Sequence edits to a nanobody modelled against a heptose bisphosphate phosphatase

The starting design is a 112-residue nanobody that sits against helix and loop residues of its target, D,D-heptose 1,7-bisphosphate phosphatase from Bacillota. All structures and outcomes here are computed, and none has been tested experimentally.

Target: MKRAVFLDRDGVINEVLTKRVKFVNNPKQFYFLPGAEEAIKSLNDHFDYVFVVTNQGGIGLGYMKEKQLQKVHDHMVAELKKKGATIHEVAYCPHKPKAGCECRKPNSKMILDLGEKYKIDLEKSYMVGDTDTDIQAGKKAGTKTVFIGEQDPLADAVFQSLKEAAHWIIRDINND

Starting design: EVQLVESGGGLVQAGGSLRLSCVASGITLRNSIMAWYRQPPGNERDWVATINRRYIRYADSVKGRFTVSRDNAKNTLYLQMNSLEPEDTATYYCWDFFNDIWGQGTLVTVSS

Predicted structure:
Amino acid sequence: MKRAVFLDRDGVINEVLTKRVKFVNNPKQFYFLPGAEEAIKSLNDHFDYVFVVTNQGGIGLGYMKEKQLQKVHDHMVAELKKKGATIHEVAYCPHKPKAGCECRKPNSKMILDLGEKYKIDLEKSYMVGDTDTDIQAGKKAGTKTVFIGEQDPLADAVFQSLKEAAHWIIRDINND
Amino acid sequence: EVQLVESGGGLVQAGGSLRLSCVASGITLRNSIMAWYRQPPGNERDWVATINRRYIRYADSVKGRFTVSRDNAKNTLYLQMNSLEPEDTATYYCWDFFNDIWGQGTLVTVSS
């Protein structure tokens, strides 16, 4: 079976909630966080797949259409490819908070569906996120988890950036 | 029925040590995700440490002083607390992530 890294998008790959960008609704608002592109490239060298799993409740709330989100994701993938980095699939949940859907994190459905589709060994795979719901989704799916931020009680490791997280993940896969 | 029962709390002088136990029934601790939390008097519940099959993590405030371990044969989680400080005074709880179940808590009082 294959190994993968599952990445949250906002706050892990791209900037959000700053003066220059609060929410990403079009490609012009998409800014990579420092080191994110290089981190994904390094993960590509050690994992069969790198995926994005993201809550995009702005669609369910009417702030953005799915075609706009697709343009953002196409832009993200294209810019990563220019740097030699690959995202193999982007899964997203379009539903607003508290809609009762199955896909919105902390539910694990997006991770489980990708795991089934690509025959992923989830116990040897990682979820990286910057919210408690990301870590909960990973733990429910059976992945190892890395938190980007100050502290999360459930995460297996905590770092300030995807770059630092990727470095740790690459070392950790050899200690299993 | 899942139950968690903490014990081992009490009064201890600053600089002292204490070991807390959390006995689990209705679950097997080997593959669980378990945590210790504490609630200081008049304050919110704070995270202390988490153990799962592969990793143990500690809050910065207790790192180097507290140690989590488990005895799978006794289905018991332990919290060894060394170099205790008055700021460690709290009711200590164990918690199971998958079932979202808390124990009743055990009071630790550290005198200066």

Numbering is sequential along each chain, not by an antibody scheme. The binder's CDR2 and framework W47 lie along the target's Q151–D156 loop, with CDR2 also reaching target E123, K144, W168, D172 and D176. In CDR3, W95 rests on target L154, and F97 bridges L154 and the helix bearing Q136, K139 and K140. CDR1 meets target K139 through I33. Each variant edits the baseline, the best binder so far.

Variant 1 carries R54→Y, R57→E and F98→Y, which are predicted to weaken binding greatly. No reliable bound arrangement emerges. R54 had formed a salt bridge with target D176, and R57 had hydrogen-bonded to the backbone of target D152 and A155. Glutamate cannot donate those bonds and may be repelled by target D156.

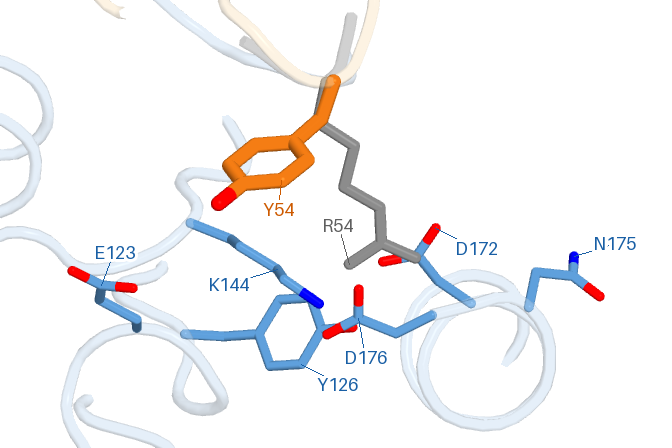
R54→Y on the baseline pose near target E123, K144 and D176, with the old side chain gray, the new one orange and target residues blue. These views use one predicted model apiece and draw its polar contacts as dashes; some don't hold up in repeat predictions, and the text doesn't count them.

Variant 2 combines R53→T, R54→K and F97→I, and its modelled binding is far worse than the baseline's. Its placement is uncertain. Threonine cannot keep the salt bridge from R53 to target E123, and isoleucine may cover less of the helix than the F97 ring.

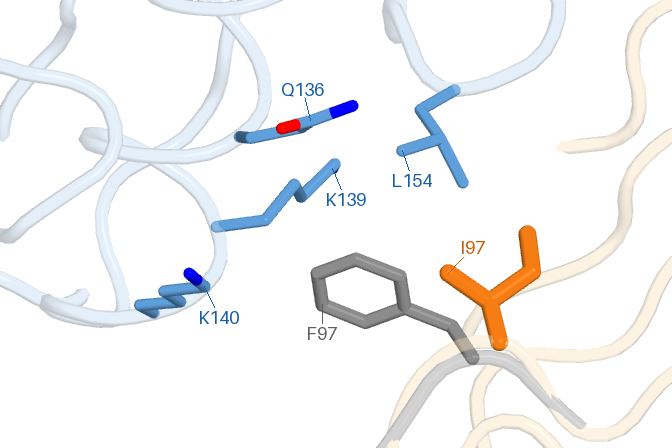
F97→I on the baseline pose, with target Q136, K139, K140 and L154.

Variant 3 pairs R57→W with F97→L, which the model says severely weaken the interface. It does not dock convincingly. Both new side chains are hydrophobic, but tryptophan probably cannot reproduce arginine's backbone bonds, and leucine lacks a flat face for the target's helix.

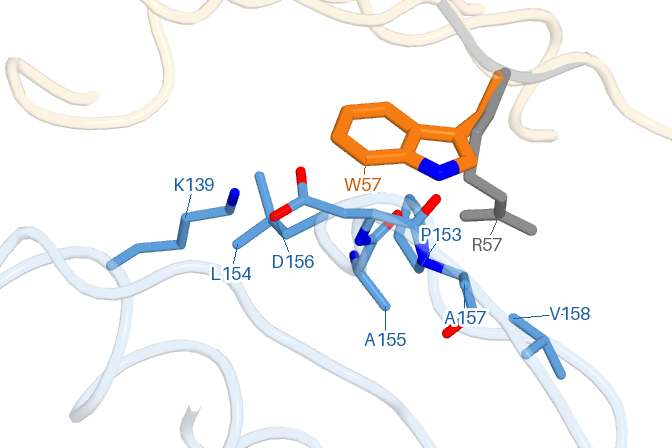
R57→W on the baseline pose, with target P153 through V158.

In variant 4, L29→V, N31→T and Y55→S probably leave the binder holding the target much less tightly. The binding geometry is unresolved. Serine gives up the reach of Y55 to target W168 and D172. The CDR1 residues had no lasting contacts but might shape their loop, so the cause is unclear.

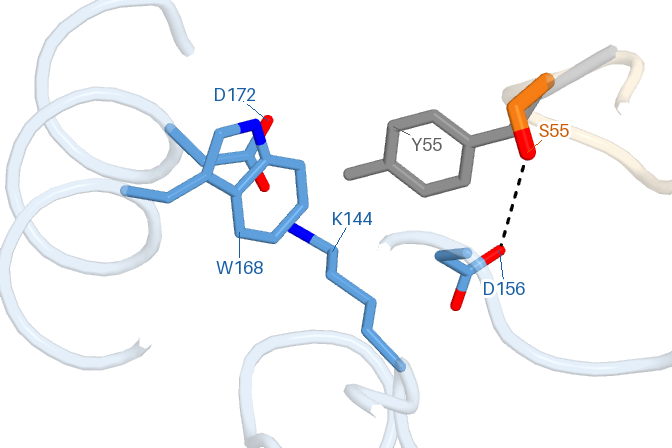
Y55→S, with target K144, D156, W168 and D172.

Variant 5 makes the CDR2 edits T50→M, R54→H and R57→F, for a steep predicted loss of binding. No dependable complex results. T50 and R57 both bonded to the target loop's backbone, at P153 and at D152 and A155 respectively, and neither replacement has a donor group.

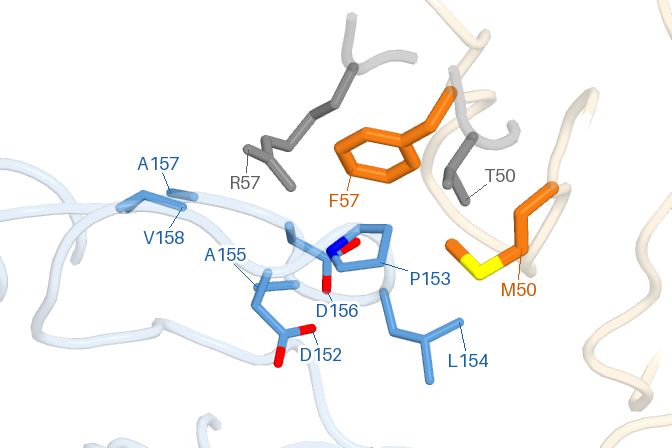
R57→F and T50→M, with target D152 through V158.

Variant 6 carries I33→V, R54→F and Y55→S, and its computed binding is far better than the baseline's. R54 had paired with target D176 but also lay near the like-charged K144. F54 instead lies against target E123, T143, K144 and D156, and R53 now rests against E123 as well as pairing with it. S55 exchanges the tyrosine's contacts with target W168 and D172 for a hydrogen bond to D156, while V33 only grazes target K139 and L154.

Relieving charge repulsion and adding a ring may let CDR2 sit more snugly. Y55→S also appears in variant 4, so its effect seems to depend on the accompanying edits, and none can be credited alone. All three carry forward into the new baseline.

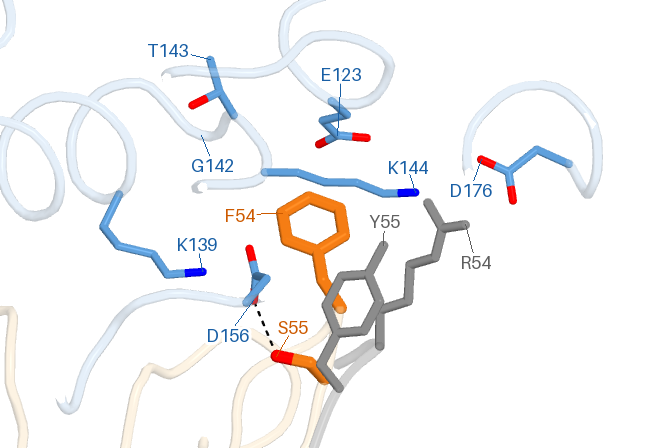
R54→F and Y55→S, with target E123, T143, K144, D156 and D176.

Variant 7 introduces F54→D and F97→L, which the model says greatly weaken the interface. The binder has no settled position. Both rings had lain across several target residues, and aspartate would bring negative charge close to target E123 and D156.

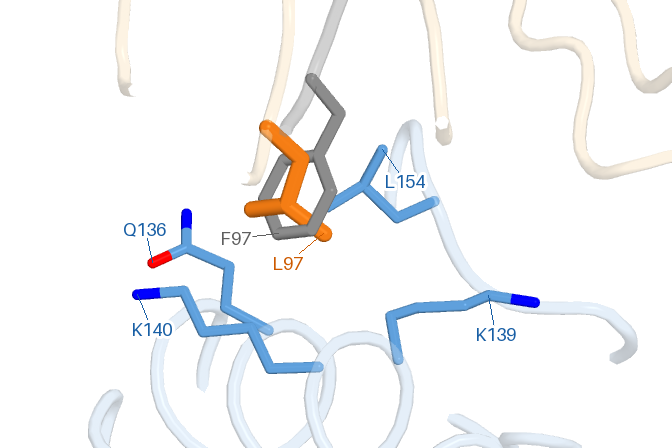
F97→L, with target Q136, K139, K140 and L154.

In variant 8, S55→A and W95→L probably loosen binding a great deal. The model cannot place it with assurance. Alanine lacks the hydroxyl that bonded to target D156, and leucine offers target L154 less surface than tryptophan; either could matter.

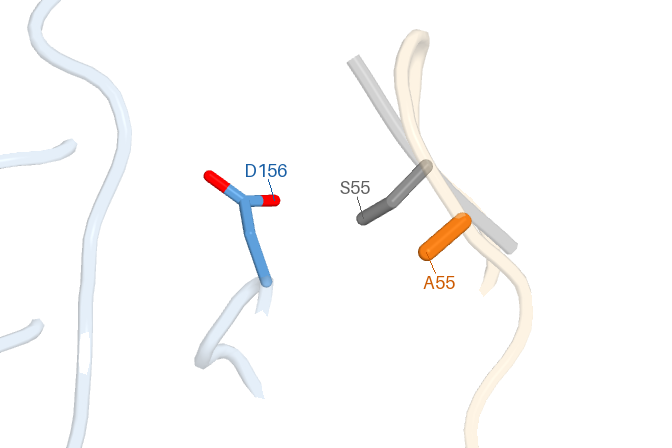
S55→A, with target D156.

Variant 9 carries R57→Y in CDR2 and F98→L in CDR3, which are predicted to weaken binding sharply. Its docking is indeterminate. F98 only brushed target K139 and K140, so losing the bond from R57 to the backbone of target A155 seems the likelier cause.

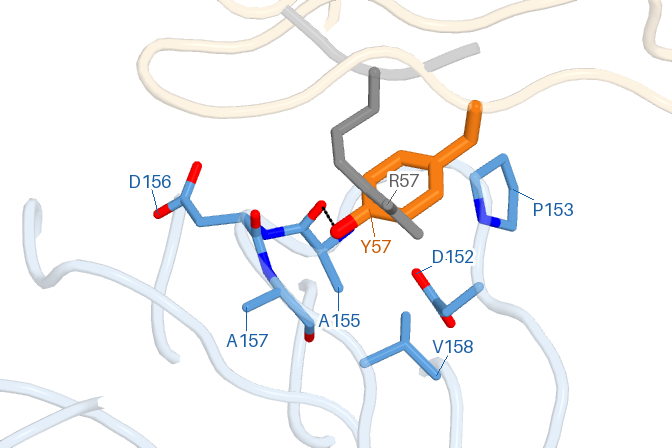
R57→Y, with target D152, P153, A155 and D156.

Variant 10 pairs F54→L with F97→K, and its expected binding is far below the baseline's. No trustworthy arrangement is found. Leucine may fill less of the patch around target T143, and lysine would add positive charge beside target K139 and K140.

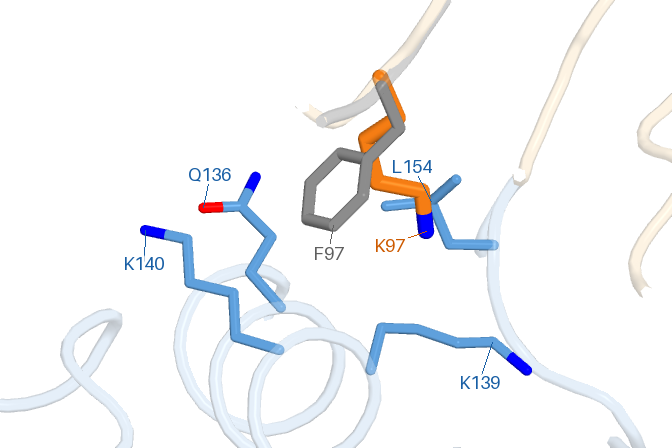
F97→K on the baseline pose, with target Q136, K139, K140 and L154.

Variant 11 combines N52→Y, R53→N and A59→N, which the model says badly weaken the interface. Where it sits is unclear. Tyrosine may be too bulky where N52 bonded to target D156, and asparagine at 53 forfeits the salt bridge to target E123. A59 had no persistent contact.

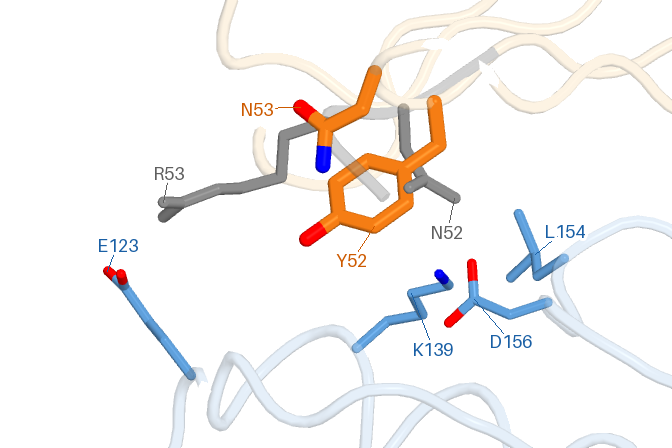
N52→Y and R53→N, with target E123, K139, L154 and D156.

In variant 12, S55→D and F97→S probably make binding much weaker. The complex is poorly defined. Aspartate would face target D156 with a like charge in place of a hydrogen bond donor, and serine removes most of the surface that F97 laid on the helix.

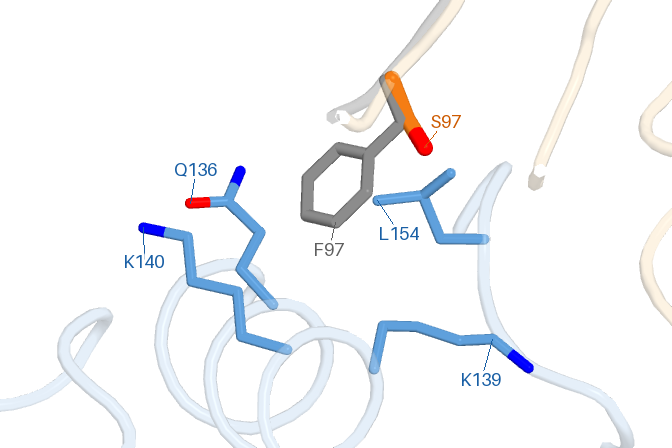
F97→S on the baseline pose, with target Q136, K139, K140 and L154.

Variant 13 makes the CDR2 edits T50→S and N52→K, with a large predicted drop in binding. No consistent fit emerges. Serine keeps a hydroxyl for the backbone of target P153, and lysine could complement target D156. Lysine's length, or the nearby target K139 and K144, may outweigh that attraction.

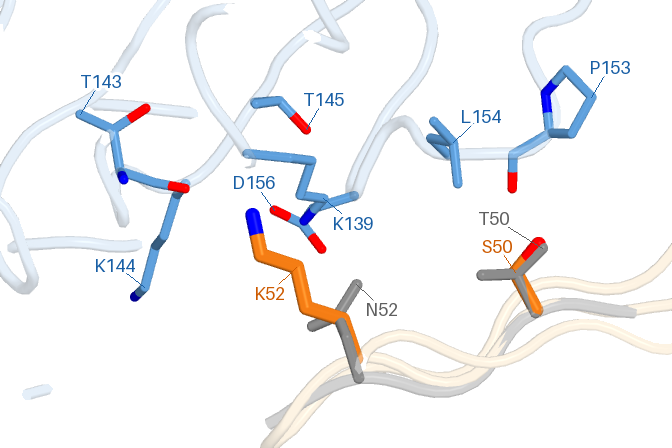
N52→K and T50→S on the baseline pose, with target K139, K144, P153 and D156.

Variant 14 carries M34→I and N52→T, and its modelled binding is better than the baseline's. T52 keeps asparagine's hydrogen bond to target D156 with a more compact side chain, and F98 now settles against target K139. Neither methionine nor isoleucine at 34 holds a target contact, so any effect there is presumably indirect. The contributions cannot be separated, and both edits join the baseline.

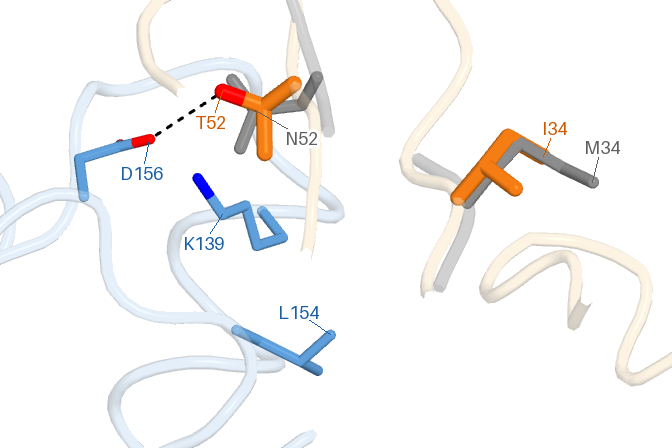
N52→T and M34→I, with target K139, L154 and D156.

Variant 15 introduces R57→N and F98→E, which the model says greatly weaken the interface. N57 bonds to the backbone of target A155 and D156, but loses arginine's bond to D152 and its packing against D156. E98 makes no lasting contact, despite the positive charge of target K139, where F98 had rested. T50 also comes away from target L154.

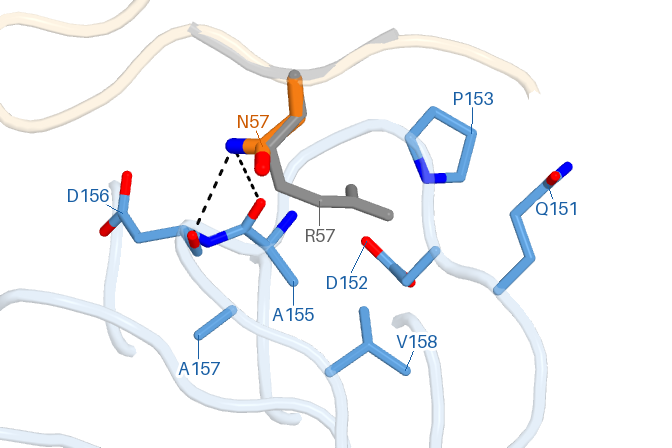
R57→N, with target D152, A155 and D156.

In variant 16, T50→L, R57→Y and F97→Q probably leave binding far looser. Its position on the target is doubtful. The edits remove the threonine and arginine that gripped the target loop's backbone and put a polar amide where a ring met target L154, so several losses may add up.

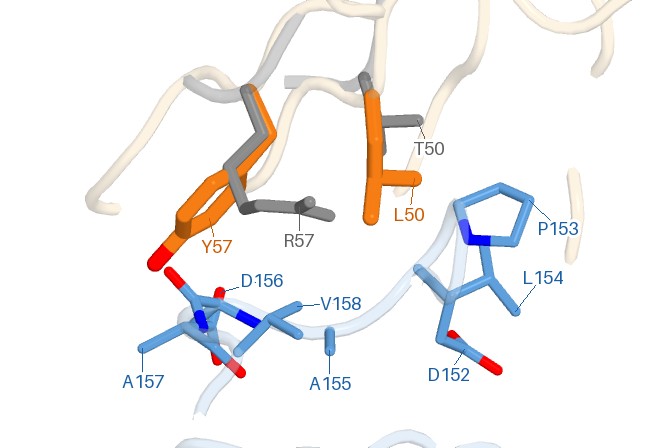
R57→Y and T50→L on the baseline pose, with target D152 through V158.

Variant 17 pairs R53→V in CDR2 with F98→E in CDR3, for a large predicted loss of binding. Neither new residue keeps a target contact, whereas R53 had paired with target E123 and F98 had lain against target K139. T50 again leaves target L154. F98→E is shared with variant 15 and may contribute to both results.

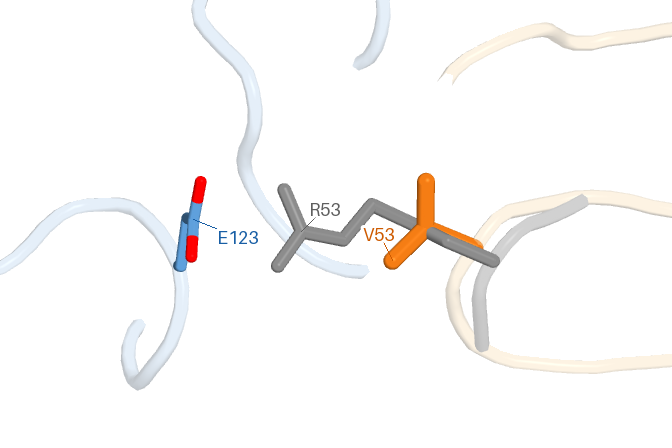
R53→V, with target E123.

The best design is variant 14, which carries I33→V, M34→I, N52→T, R54→F and Y55→S. Its interface is modelled with confidence, and its predicted binding is far better than that of the starting design.

Final design: EVQLVESGGGLVQAGGSLRLSCVASGITLRNSVIAWYRQPPGNERDWVATITRFSIRYADSVKGRFTVSRDNAKNTLYLQMNSLEPEDTATYYCWDFFNDIWGQGTLVTVSS

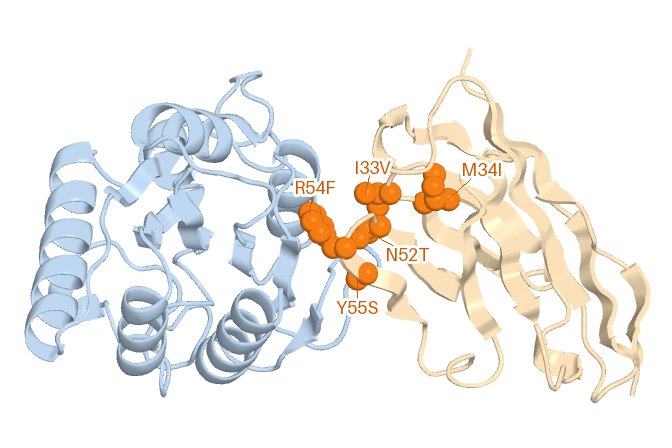
The final complex, with the target pale blue, the binder pale orange and side chains that differ from the start as orange spheres.

Because every variant changes several residues, preferences at single positions remain inferences. Along the target's Q151–D156 loop, the predictions favor hydrogen bond donors: binder T50 and R57 for the backbone, and the small hydroxyl residues T52 and S55 for target D156. They also favor R53 as a salt bridge partner for target E123.

Aromatic rings supply most of the remaining interface. Binder F54 covers the patch around target T143 and K144, W47 lies on target Q151 and P153, and W95 rests on target L154. Binder F97 spans L154 and the helix, with F98 alongside on target K139.

The predictions disfavor acidic residues near target D156, bulky or long side chains at binder position 52, and replacement of R53, R57 or F97. Every variant that gives up a CDR3 ring also fares much worse, and glutamate at 98 finds no partner, which suggests that the target's helix lysines are better met by aromatic packing than by an opposite charge at that position.